Biochemist: A phenylalanine on one of the target's helices meets two tryptophans of our nanobody. The target is a transcription-repair-coupling factor domain protein from a Prevotellaceae bacterium, possibly just one domain of it.

Its sequence: MLLYRELDSLASQEQIEAFRQRMKDRFGDLPPEGEELLRIVPLRALGRKAGAERLVLRKRTMTLYFVANPDSPFYRSNTFGKIIDFATQSFQRCVLEETGGKRRMKIKDVPSVETALLTLRAMLGGEE

The starting nanobody: EVQLVESGGGLVQAGGSLRLSCVASGITSDITLMAWYRQPPGNERDWVATIFVDYGNYADSVKGRFTVSRDNAKNTLYLQMNSLEPEDTATYYCWDNSRRIWGQGTLVTVSS

In silico complex, binder last:
């Protein structure tokens, strides 16, 4: 419980690494579940950077639900262009669609938070 | 059941123009990413252009000459091809991303 509250407050990779080191100093090497939780923080940050209001990772599929306002400047942004490029280049595993006014992208073969991070970093051009 | 039917291909002289259409038949209530690909004789299928809603992107080889557009009321994807070159000779296919289907293709031949 306290661990989850502190994770919510982390905003940067530097803060995440400092938190990881404090946990390792106090408790030893993190279990795999703990490392996965630390990856959720940058995953949420990257999702927001990709224009996602909601990010769902379930059944090996990552779904990005983009900003709901269709007139948002996001849809004219360089970031949206990168999303279109990614969907084009990865057309075999990627679905980009609008249903009921809601725009989303589903990316198959994303079995872990680590893979989700790598995928978003590749999509956005490797930004830190 | 959705099917894609391309049309508008044909023989044209270099420097000419053609407008390709891709009509989606069946019930299509969702907007999806759609794309044009082409397969030159004896070669692999190459990406040409992509559109989602009104955002379009193009392969470097066709930028400034080709324009992709969509009429959602008619469920029709268009490719306006201007300043055609012999290297544009290919079978052109449309791709529906969410339904993961290809059209049958329409042949464009650009003579020198």
């Amino acid at each position: 419980m306290l661990l989850y509250r502190e994770l919510d407050s982390l905003a940067s990779q530097e803060q995440i690494e400092a938190f990881r080191q404090r946990m390792k100093d106090r408790f030893g090497d993190l279990p795999p579940e703990g490392e996965e939780l630390l990856r959720i923080v940058p995953l949420r940050a990257l999702g927001r950077k990709a224009g996602a209001e909601r990010l769902v990772l379930r059944k090996r599929t990552m779904t990005l639900y983009f900003v709901a306002n269709p007139d948002s400047p996001f849809y004219r942004s360089n970031t949206f262009g990168k999303i279109i490029d990614f969907a084009t280049q990865s057309f075999q595993r990627c679905v980009l669609e609008e249903t009921g006014g809601k725009r989303r992208m589903k990316i198959k073969d994303v079995p872990s938070v680590e893979t989700a991070l790598l995928t978003l970093r590749a999509m956005l051009g490797g930004e830190e | 059941e959705v099917q894609l039917v391309e049309s508008g291909g044909g023989l044209v002289q270099a420097g000419g123009s053609l407008r390709l259409s891709c009509v989606a038949s069946g019930i299509t209530s969702d907007i999806t990413l759609m794309a044009w690909y082409r397969q030159p004789p004896g070669n692999e299928r190459d990406w040409v252009a992509t559109i989602f809603v009104d955002y379009g992107n193009y392969a470097d080889s066709v930028k400034g000459r080709f324009t992709v557009s969509r009429d959602n009321a008619k469920n029709t994807l268009y490719l306006q091809m201007n300043s055609l070159e012999p290297e544009d000779t290919a079978t052109y296919y449309c791709w529906d991303n969410s339904r993961r289907i290809w059209g049958q293709g329409t042949l464009v031949t650009v003579s020198s």

How do they fit together?

Structural biologist: Every structure and outcome here is a computer prediction, with no assay behind it. Numbering runs sequentially along each chain, not by an antibody scheme. That phenylalanine is the target's Phe91, against the binder's Trp95 and Trp102. CDR1 pairs backbone to backbone with the target strand carrying Leu96 and Glu98, while CDR2 covers the helical face around Phe80 and Ile84. Each round mutates the template, the best binder so far, and is compared with it.

Biochemist: We begin with Val53→Leu in CDR2, where valine rests against the target's Arg103.

Structural biologist: The modelled interaction gets stronger, so this becomes the template. Leucine keeps Arg103 and also reaches the target's Tyr75 and Phe80, although the binder's Phe52 loses touch with Arg103. The extra length probably lets it cover those aromatic rings.

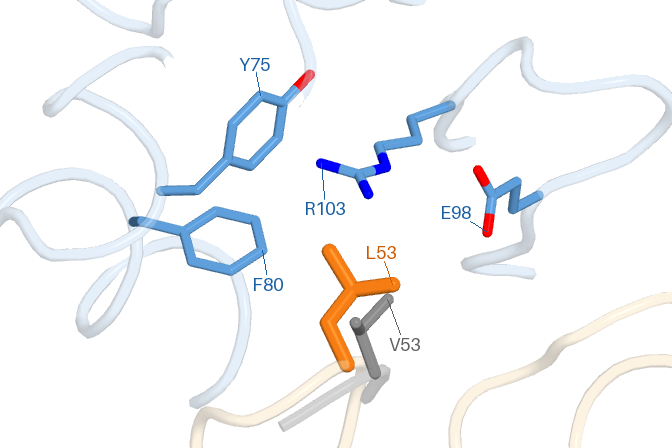
Val53→Leu near the target's Tyr75, Phe80 and Arg103, with the old side chain gray, the new one orange and target residues blue. In every panel, a dashed line is a polar contact in that particular model; the discussion ignores those that don't recur across predictions.

Biochemist: What about Leu53→Gln with Asn97→Phe? The leucine has those three partners, and Asn97 in CDR3 hydrogen-bonds to the target's Cys94 and Leu96 backbone beside Val95.

Structural biologist: The modelled interface deteriorates sharply, and no reliable complex is predicted. Glutamine is polar for an aromatic patch, and phenylalanine has no side-chain hydrogen bonds to offer a strand, so either could be responsible.

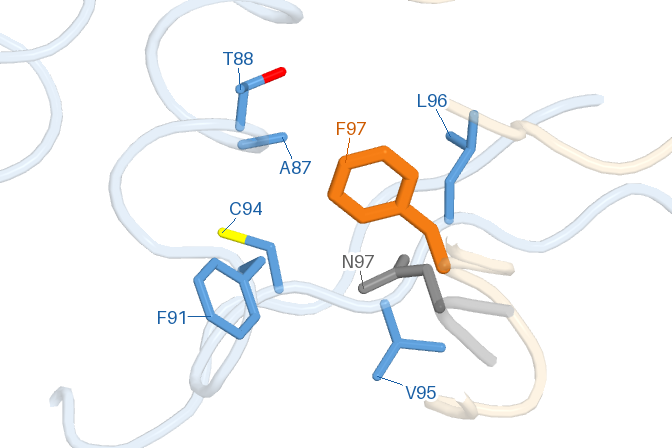
Asn97→Phe with the target's Cys94, Val95 and Leu96.

Biochemist: Then Thr50→Tyr with Leu53→Thr. Thr50 hydrogen-bonds to the target's Thr88, and Leu53 lies on the aromatic patch.

Structural biologist: A much weaker modelled interaction results. Tyr50 lies across the target's Ile84, Asp85 and Thr88, hydrogen-bonding to Asp85, but Thr53 only grazes its Glu98 and Arg103. The binder's Leu33 also stops packing against the target's Leu96. The new tyrosine contacts apparently cannot make up for the losses.

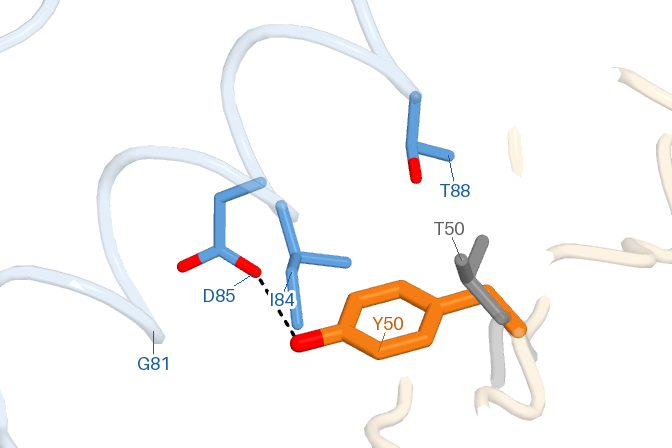
Thr50→Tyr with the target's Ile84, Asp85 and Thr88.

Biochemist: And Tyr55→Ser with Arg100→Leu? Tyr55 covers the target's Phe80, Gly81 and Ile84. Arg100 leans on its Gln92, bonds to the backbone of Phe91, Gln92 and Cys94, and sits near the like-charged Lys108.

Structural biologist: The modelled interface deteriorates badly, leaving no trustworthy pose. Serine offers little nonpolar surface and leucine cannot make arginine's hydrogen bonds, but I can't separate the effects.

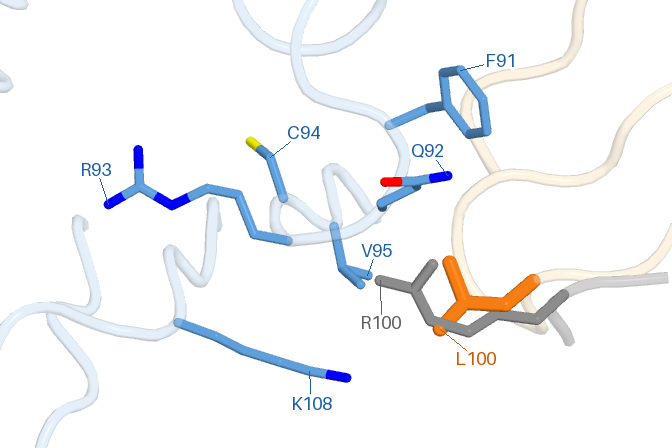
Arg100→Leu with the target's Phe91, Gln92, Cys94 and Lys108.

Biochemist: Next is Phe52→Tyr with Tyr55→Lys. Phe52 nestles among the target's Phe80, Ile84, Leu96 and Glu97, and Tyr55 shares the first two.

Structural biologist: The modelled interaction gets far weaker. The binder shifts, with Tyr52 bonding to the target's Tyr75 backbone and leaving Leu96 and Glu97. Lys55 finds no lasting partner, and CDR1 loses backbone bonds to the strand. Added polarity may suit this greasy surface poorly.

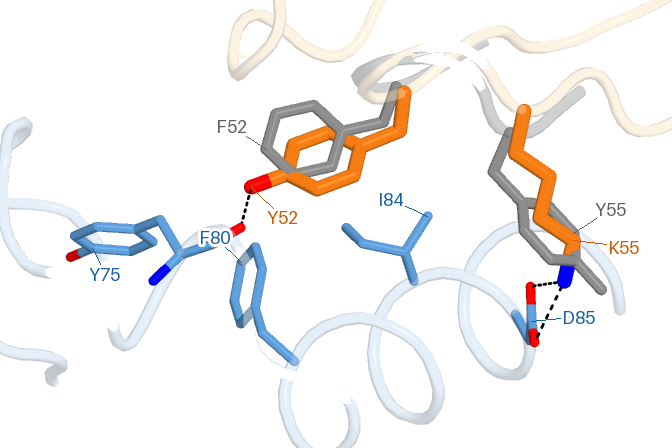
Phe52→Tyr and Tyr55→Lys near the target's Tyr75, Phe80 and Ile84, with the old binder overlaid on the new pose.

Biochemist: How about Leu33→Pro with Arg100→Gly? Leu33 touches the target's Ala87 and Leu96 and pairs with the Leu96 backbone, while Arg100 holds the backbone around Gln92.

Structural biologist: There is a large deterioration in the modelled interface, and the binder cannot be placed with confidence. Proline lacks the amide hydrogen used in strand pairing, and glycine removes the whole arginine side chain. Both could contribute.

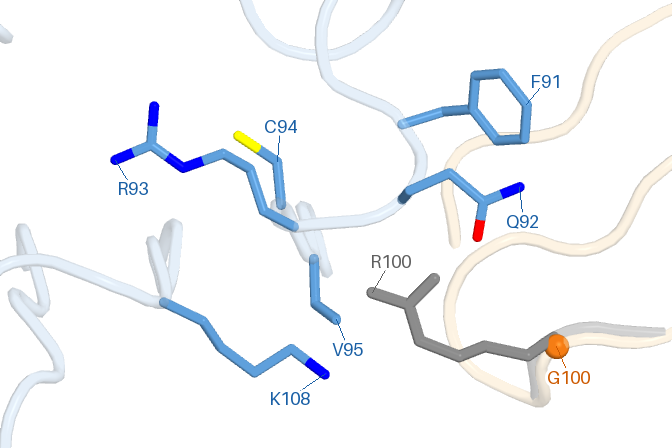
Arg100→Gly near the target's Phe91, Gln92 and Cys94, with the variant overlaid on the template's pose.

Biochemist: Now Phe52→Leu with Tyr55→Phe, both of which start out against the target's Phe80 and Ile84.

Structural biologist: The modelled interaction gets much weaker, with no dependable pose. Both replacements are hydrophobic, so that property alone seems insufficient. The flat ring at 52 may matter, though this pair doesn't isolate it.

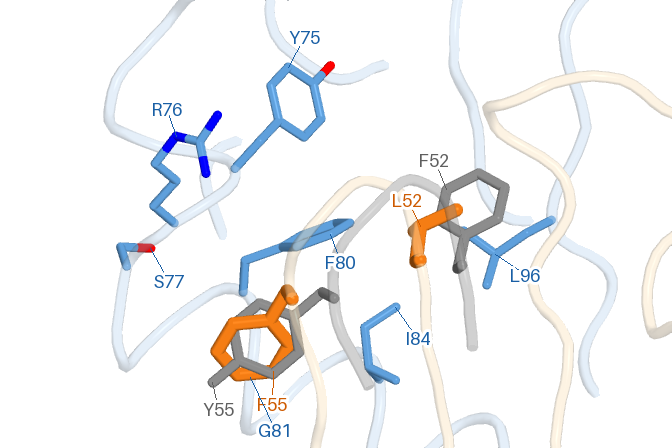
Phe52→Leu and Tyr55→Phe with the target's Phe80, Ile84 and Leu96.

Biochemist: Take Asp30→Glu with Arg100→Trp. Asp30 touches the target's Thr99 near the similarly negative Glu97, and Arg100 has its backbone partners around Gln92.

Structural biologist: Here the modelled interface deteriorates greatly. Glu30 gains a salt bridge to the target's Arg104 but remains near Glu97. Trp100 lies against Phe91 and Gln92 without the hydrogen bonds. Losing those bonds while keeping the repulsion plausibly outweighs the gains.

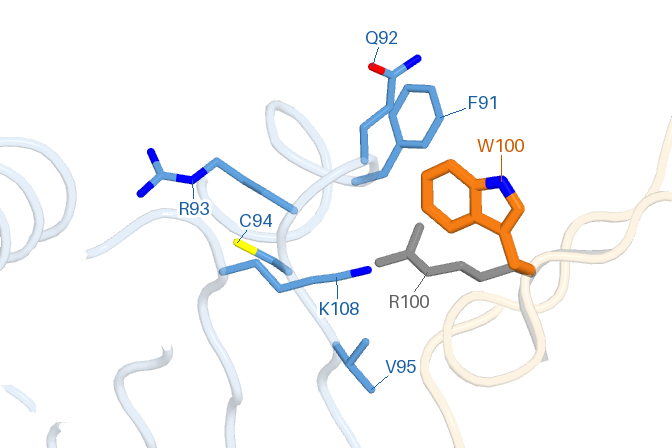
Arg100→Trp with the target's Phe91, Gln92 and Cys94.

Biochemist: What of Tyr55→Arg with Asn97→Asp? Tyr55 sits on the target's Phe80, Gly81 and Ile84, and Asn97 bridges its Cys94 and Leu96 backbone.

Structural biologist: The modelled interaction gets weaker. Arg55 keeps Phe80 and Ile84 and bonds to the target's Ser77 backbone. Asp97 retains only the Leu96 bond, and the binder's Thr32 loses its own bond to Leu96. Aspartate lacks asparagine's side-chain donor, which may loosen the hold on the strand.

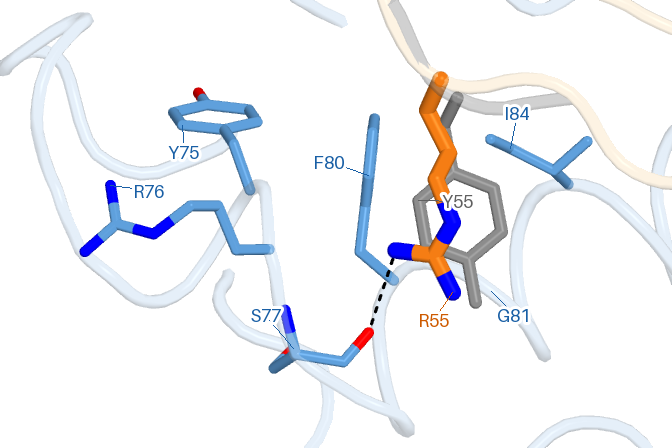
Tyr55→Arg with the target's Ser77, Phe80 and Ile84.

Biochemist: Then Asp30→Thr with Tyr55→Val, changing the acid by the target's Glu97 and Thr99 and the ring over its Phe80, Gly81 and Ile84.

Structural biologist: The modelled interface improves, and both mutations enter the template. Thr30 rests on Glu97 and hydrogen-bonds to Thr99. Val55 still contacts Phe80 and Ile84, while the binder's Arg100 lets go of the target's Cys94. Relieving the repulsion is a plausible reason, but the credit belongs to the pair.

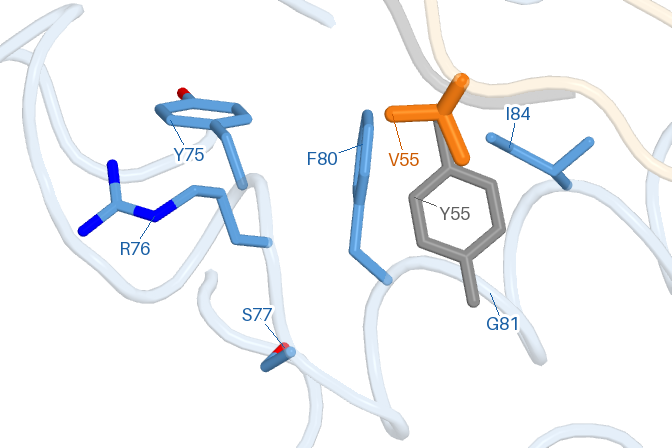
Tyr55→Val with the target's Phe80, Gly81 and Ile84.

Biochemist: Next, Leu33→Tyr with Thr50→Lys. Leu33 packs and pairs with the target's Leu96, and Thr50 bonds to its Thr88.

Structural biologist: The modelled interaction gets far weaker, and no convincing arrangement emerges. Both side chains grow, so crowding against the target is possible.

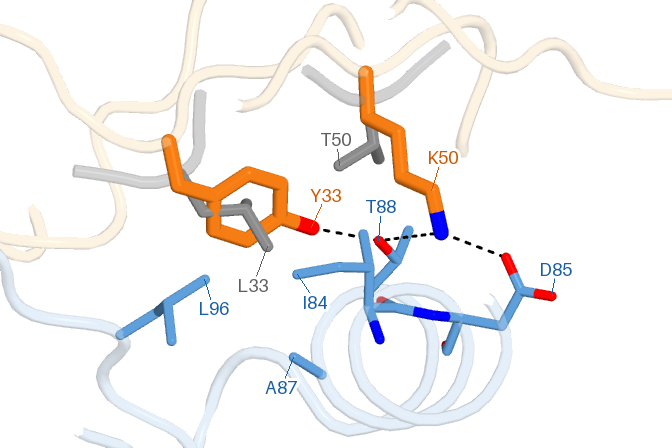
Leu33→Tyr and Thr50→Lys with the target's Ala87, Thr88 and Leu96.

Biochemist: And Thr50→Ile with Arg100→Ala? The threonine bonds to the target's Thr88, the arginine to its Phe91 and Gln92 backbone.

Structural biologist: A steep deterioration of the modelled interface follows. Ile50 touches Thr88 without a hydrogen bond, and Ala100 has no consistent contact. Giving up two polar anchors together probably explains it.

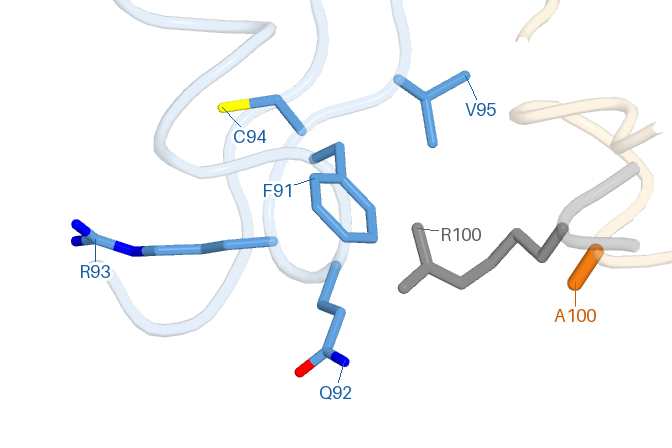
Arg100→Ala with the target's Phe91 and Gln92.

Biochemist: What does Leu33→Ile do alone, at that contact with the target's Leu96?

Structural biologist: It makes the modelled interaction much weaker. Isoleucine keeps the packing and pairing with Leu96 and adds the target's Phe91, but the binder's Thr32 loses its Leu96 bond. Branching next to the backbone may disturb the loop's fit.

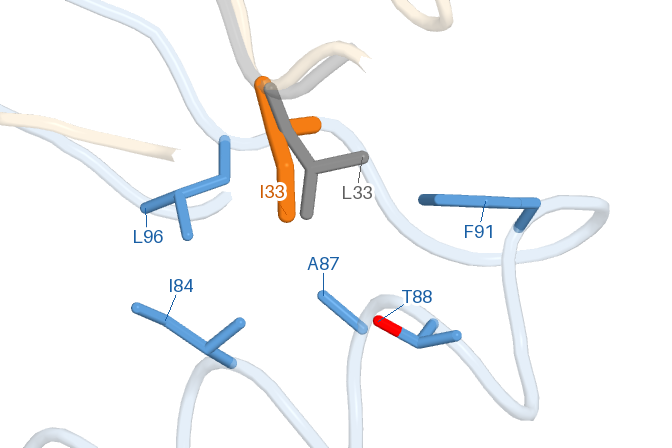
Leu33→Ile with the target's Phe91 and Leu96.

Biochemist: Now Ser29→Ile. The serine only brushes the target's Glu98, Thr99 and Gly100.

Structural biologist: The modelled interface deteriorates a great deal. Ile29 makes no persistent contact, and the binder's Phe52 loses the target's Ile84. The contacts don't really explain so large an effect.

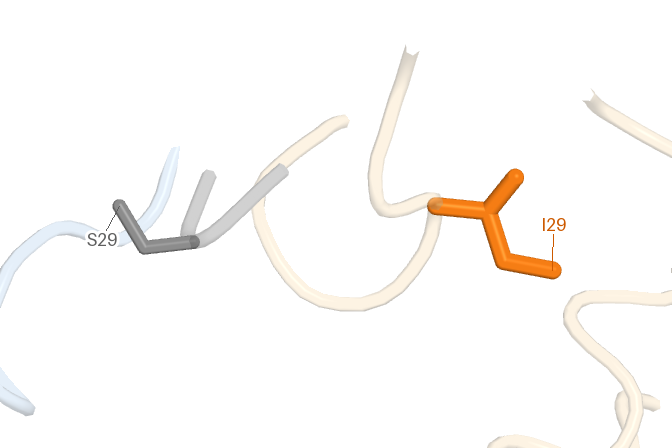
Ser29→Ile, with the old binder overlaid on the new pose and no target residue near enough to draw.

Biochemist: How about Ser98→Asn, where the binder's serine lies against the target's Glu97?

Structural biologist: The modelled interaction gets substantially weaker. Asn98 bonds to Glu97 and touches the target's Val95, but the binder's Thr32 and Asn97 both lose their bonds to the Leu96 backbone. The larger side chain seems to buy local contacts at its neighbours' expense.

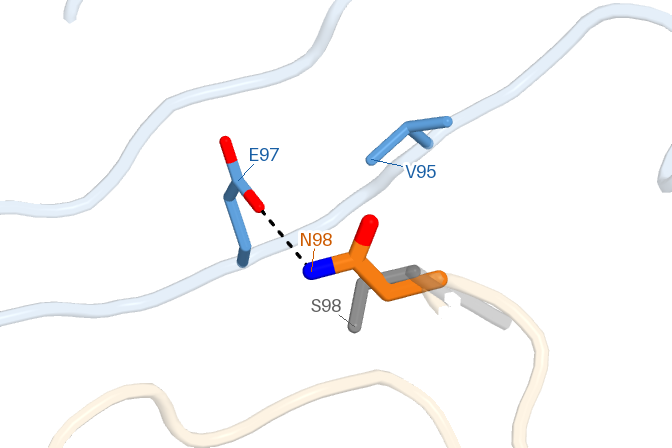
Ser98→Asn with the target's Val95 and Glu97.

Biochemist: And Asn97→Leu, at the residue that bonds to the target's Cys94 and Leu96 backbone and touches Val95?

Structural biologist: The modelled interface deteriorates severely, with no credible pose. Leucine is similar in size but cannot make those bonds. This points to the amide itself, consistent with the phenylalanine and aspartate rounds.

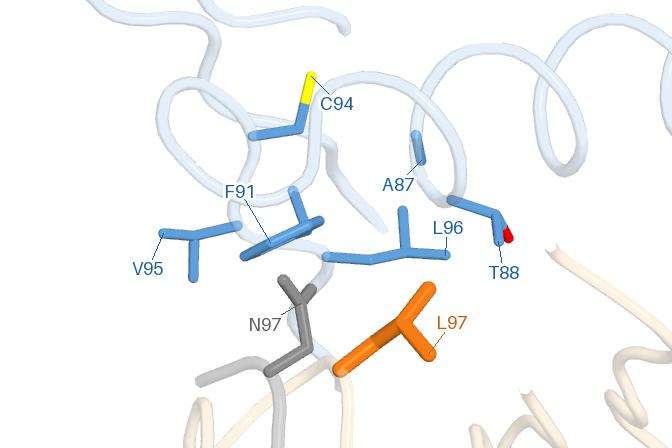
Asn97→Leu with the target's Cys94, Val95 and Leu96.

Biochemist: Then Val55→Met, where valine touches the target's Phe80 and Ile84.

Structural biologist: The modelled interaction is essentially unchanged, so the template keeps valine. Methionine holds both contacts and reaches the target's Arg76, and the binder's Asn57 gains a bond to the Gly81 backbone. Valine apparently already covers what matters.

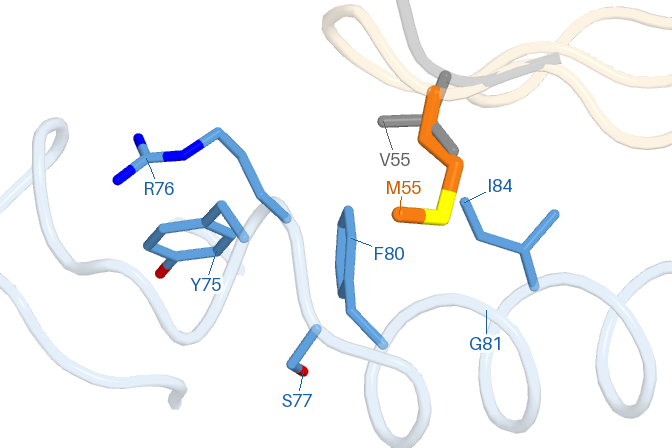
Val55→Met with the target's Arg76, Phe80 and Ile84.

Biochemist: What about Asn57→Lys with Arg100→Gln? Asn57 hydrogen-bonds to the target's Asp85, and Arg100 to its Phe91 and Gln92 backbone.

Structural biologist: The modelled interaction gets stronger, and the template takes both. Lys57 lies along the target's Gly81 and Asp85, forming a salt bridge with the aspartate. Gln100 keeps the Phe91 bond and rests on Gln92, and the binder's Asn97 gains a bond to the Phe91 backbone. Charge pairing with preserved hydrogen bonding is a likely reason, though neither mutation appears alone.

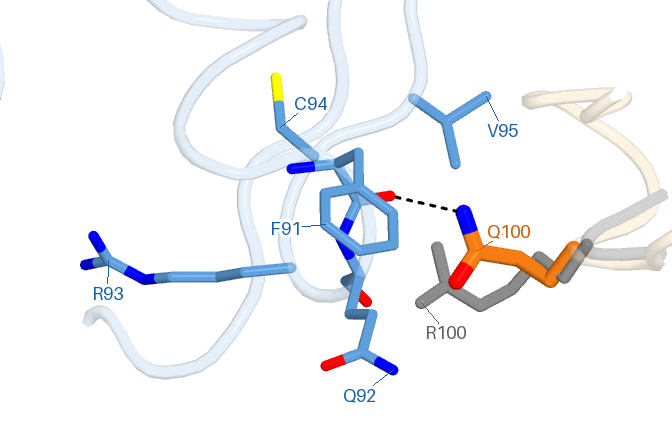
Arg100→Gln with the target's Phe91 and Gln92.

Biochemist: Which design is best overall?

Structural biologist: That one, carrying Asp30→Thr, Val53→Leu, Tyr55→Val, Asn57→Lys and Arg100→Gln. Its modelled interface is confidently predicted and greatly improved over the start.

Its sequence: EVQLVESGGGLVQAGGSLRLSCVASGITSTITLMAWYRQPPGNERDWVATIFLDVGKYADSVKGRFTVSRDNAKNTLYLQMNSLEPEDTATYYCWDNSRQIWGQGTLVTVSS

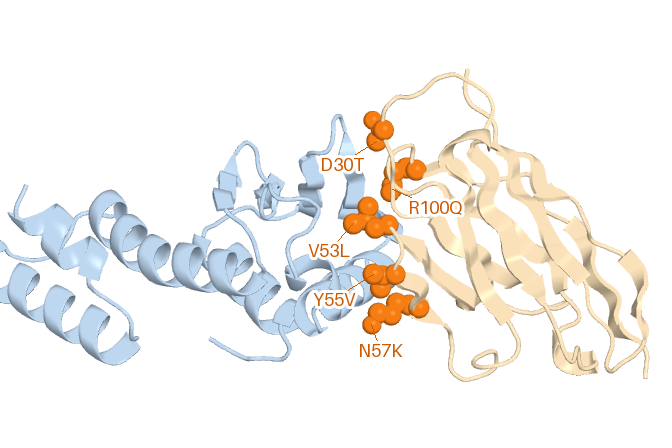
The whole final complex, with the target pale blue, the binder pale orange and the side chains that differ from the start as orange spheres.

Biochemist: So what does this target want from a binder?

Structural biologist: The predictions favor a close fit along its exposed strand, with backbone pairing from the binder's Ile31 and Leu33 and hydrogen bonds from Thr32 and Asn97. They favor leucine at 33, an amide at 97 and serine at 98, with the serine at 29 left alone.

On the target's hydrophobic patch around Tyr75, Phe80 and Ile84, they favor the binder's Phe52, leucine at 53, and valine or methionine at 55. The binder's Tyr37, Trp95 and Trp102 surround the target's Phe91, and Trp47 meets Thr88, though none of those four is varied here.

The polar preferences are less certain because they come from paired mutations: a neutral threonine at 30 near the target's Glu97, threonine at 50 for its Thr88, a positive charge at 57 for its Asp85, and a hydrogen-bond donor at 100 for its Phe91 backbone.

The predictions argue against replacing those polar anchors with purely nonpolar side chains, putting polar residues on the hydrophobic patch, or adding contacts that cost hydrogen bonds to the target's strand.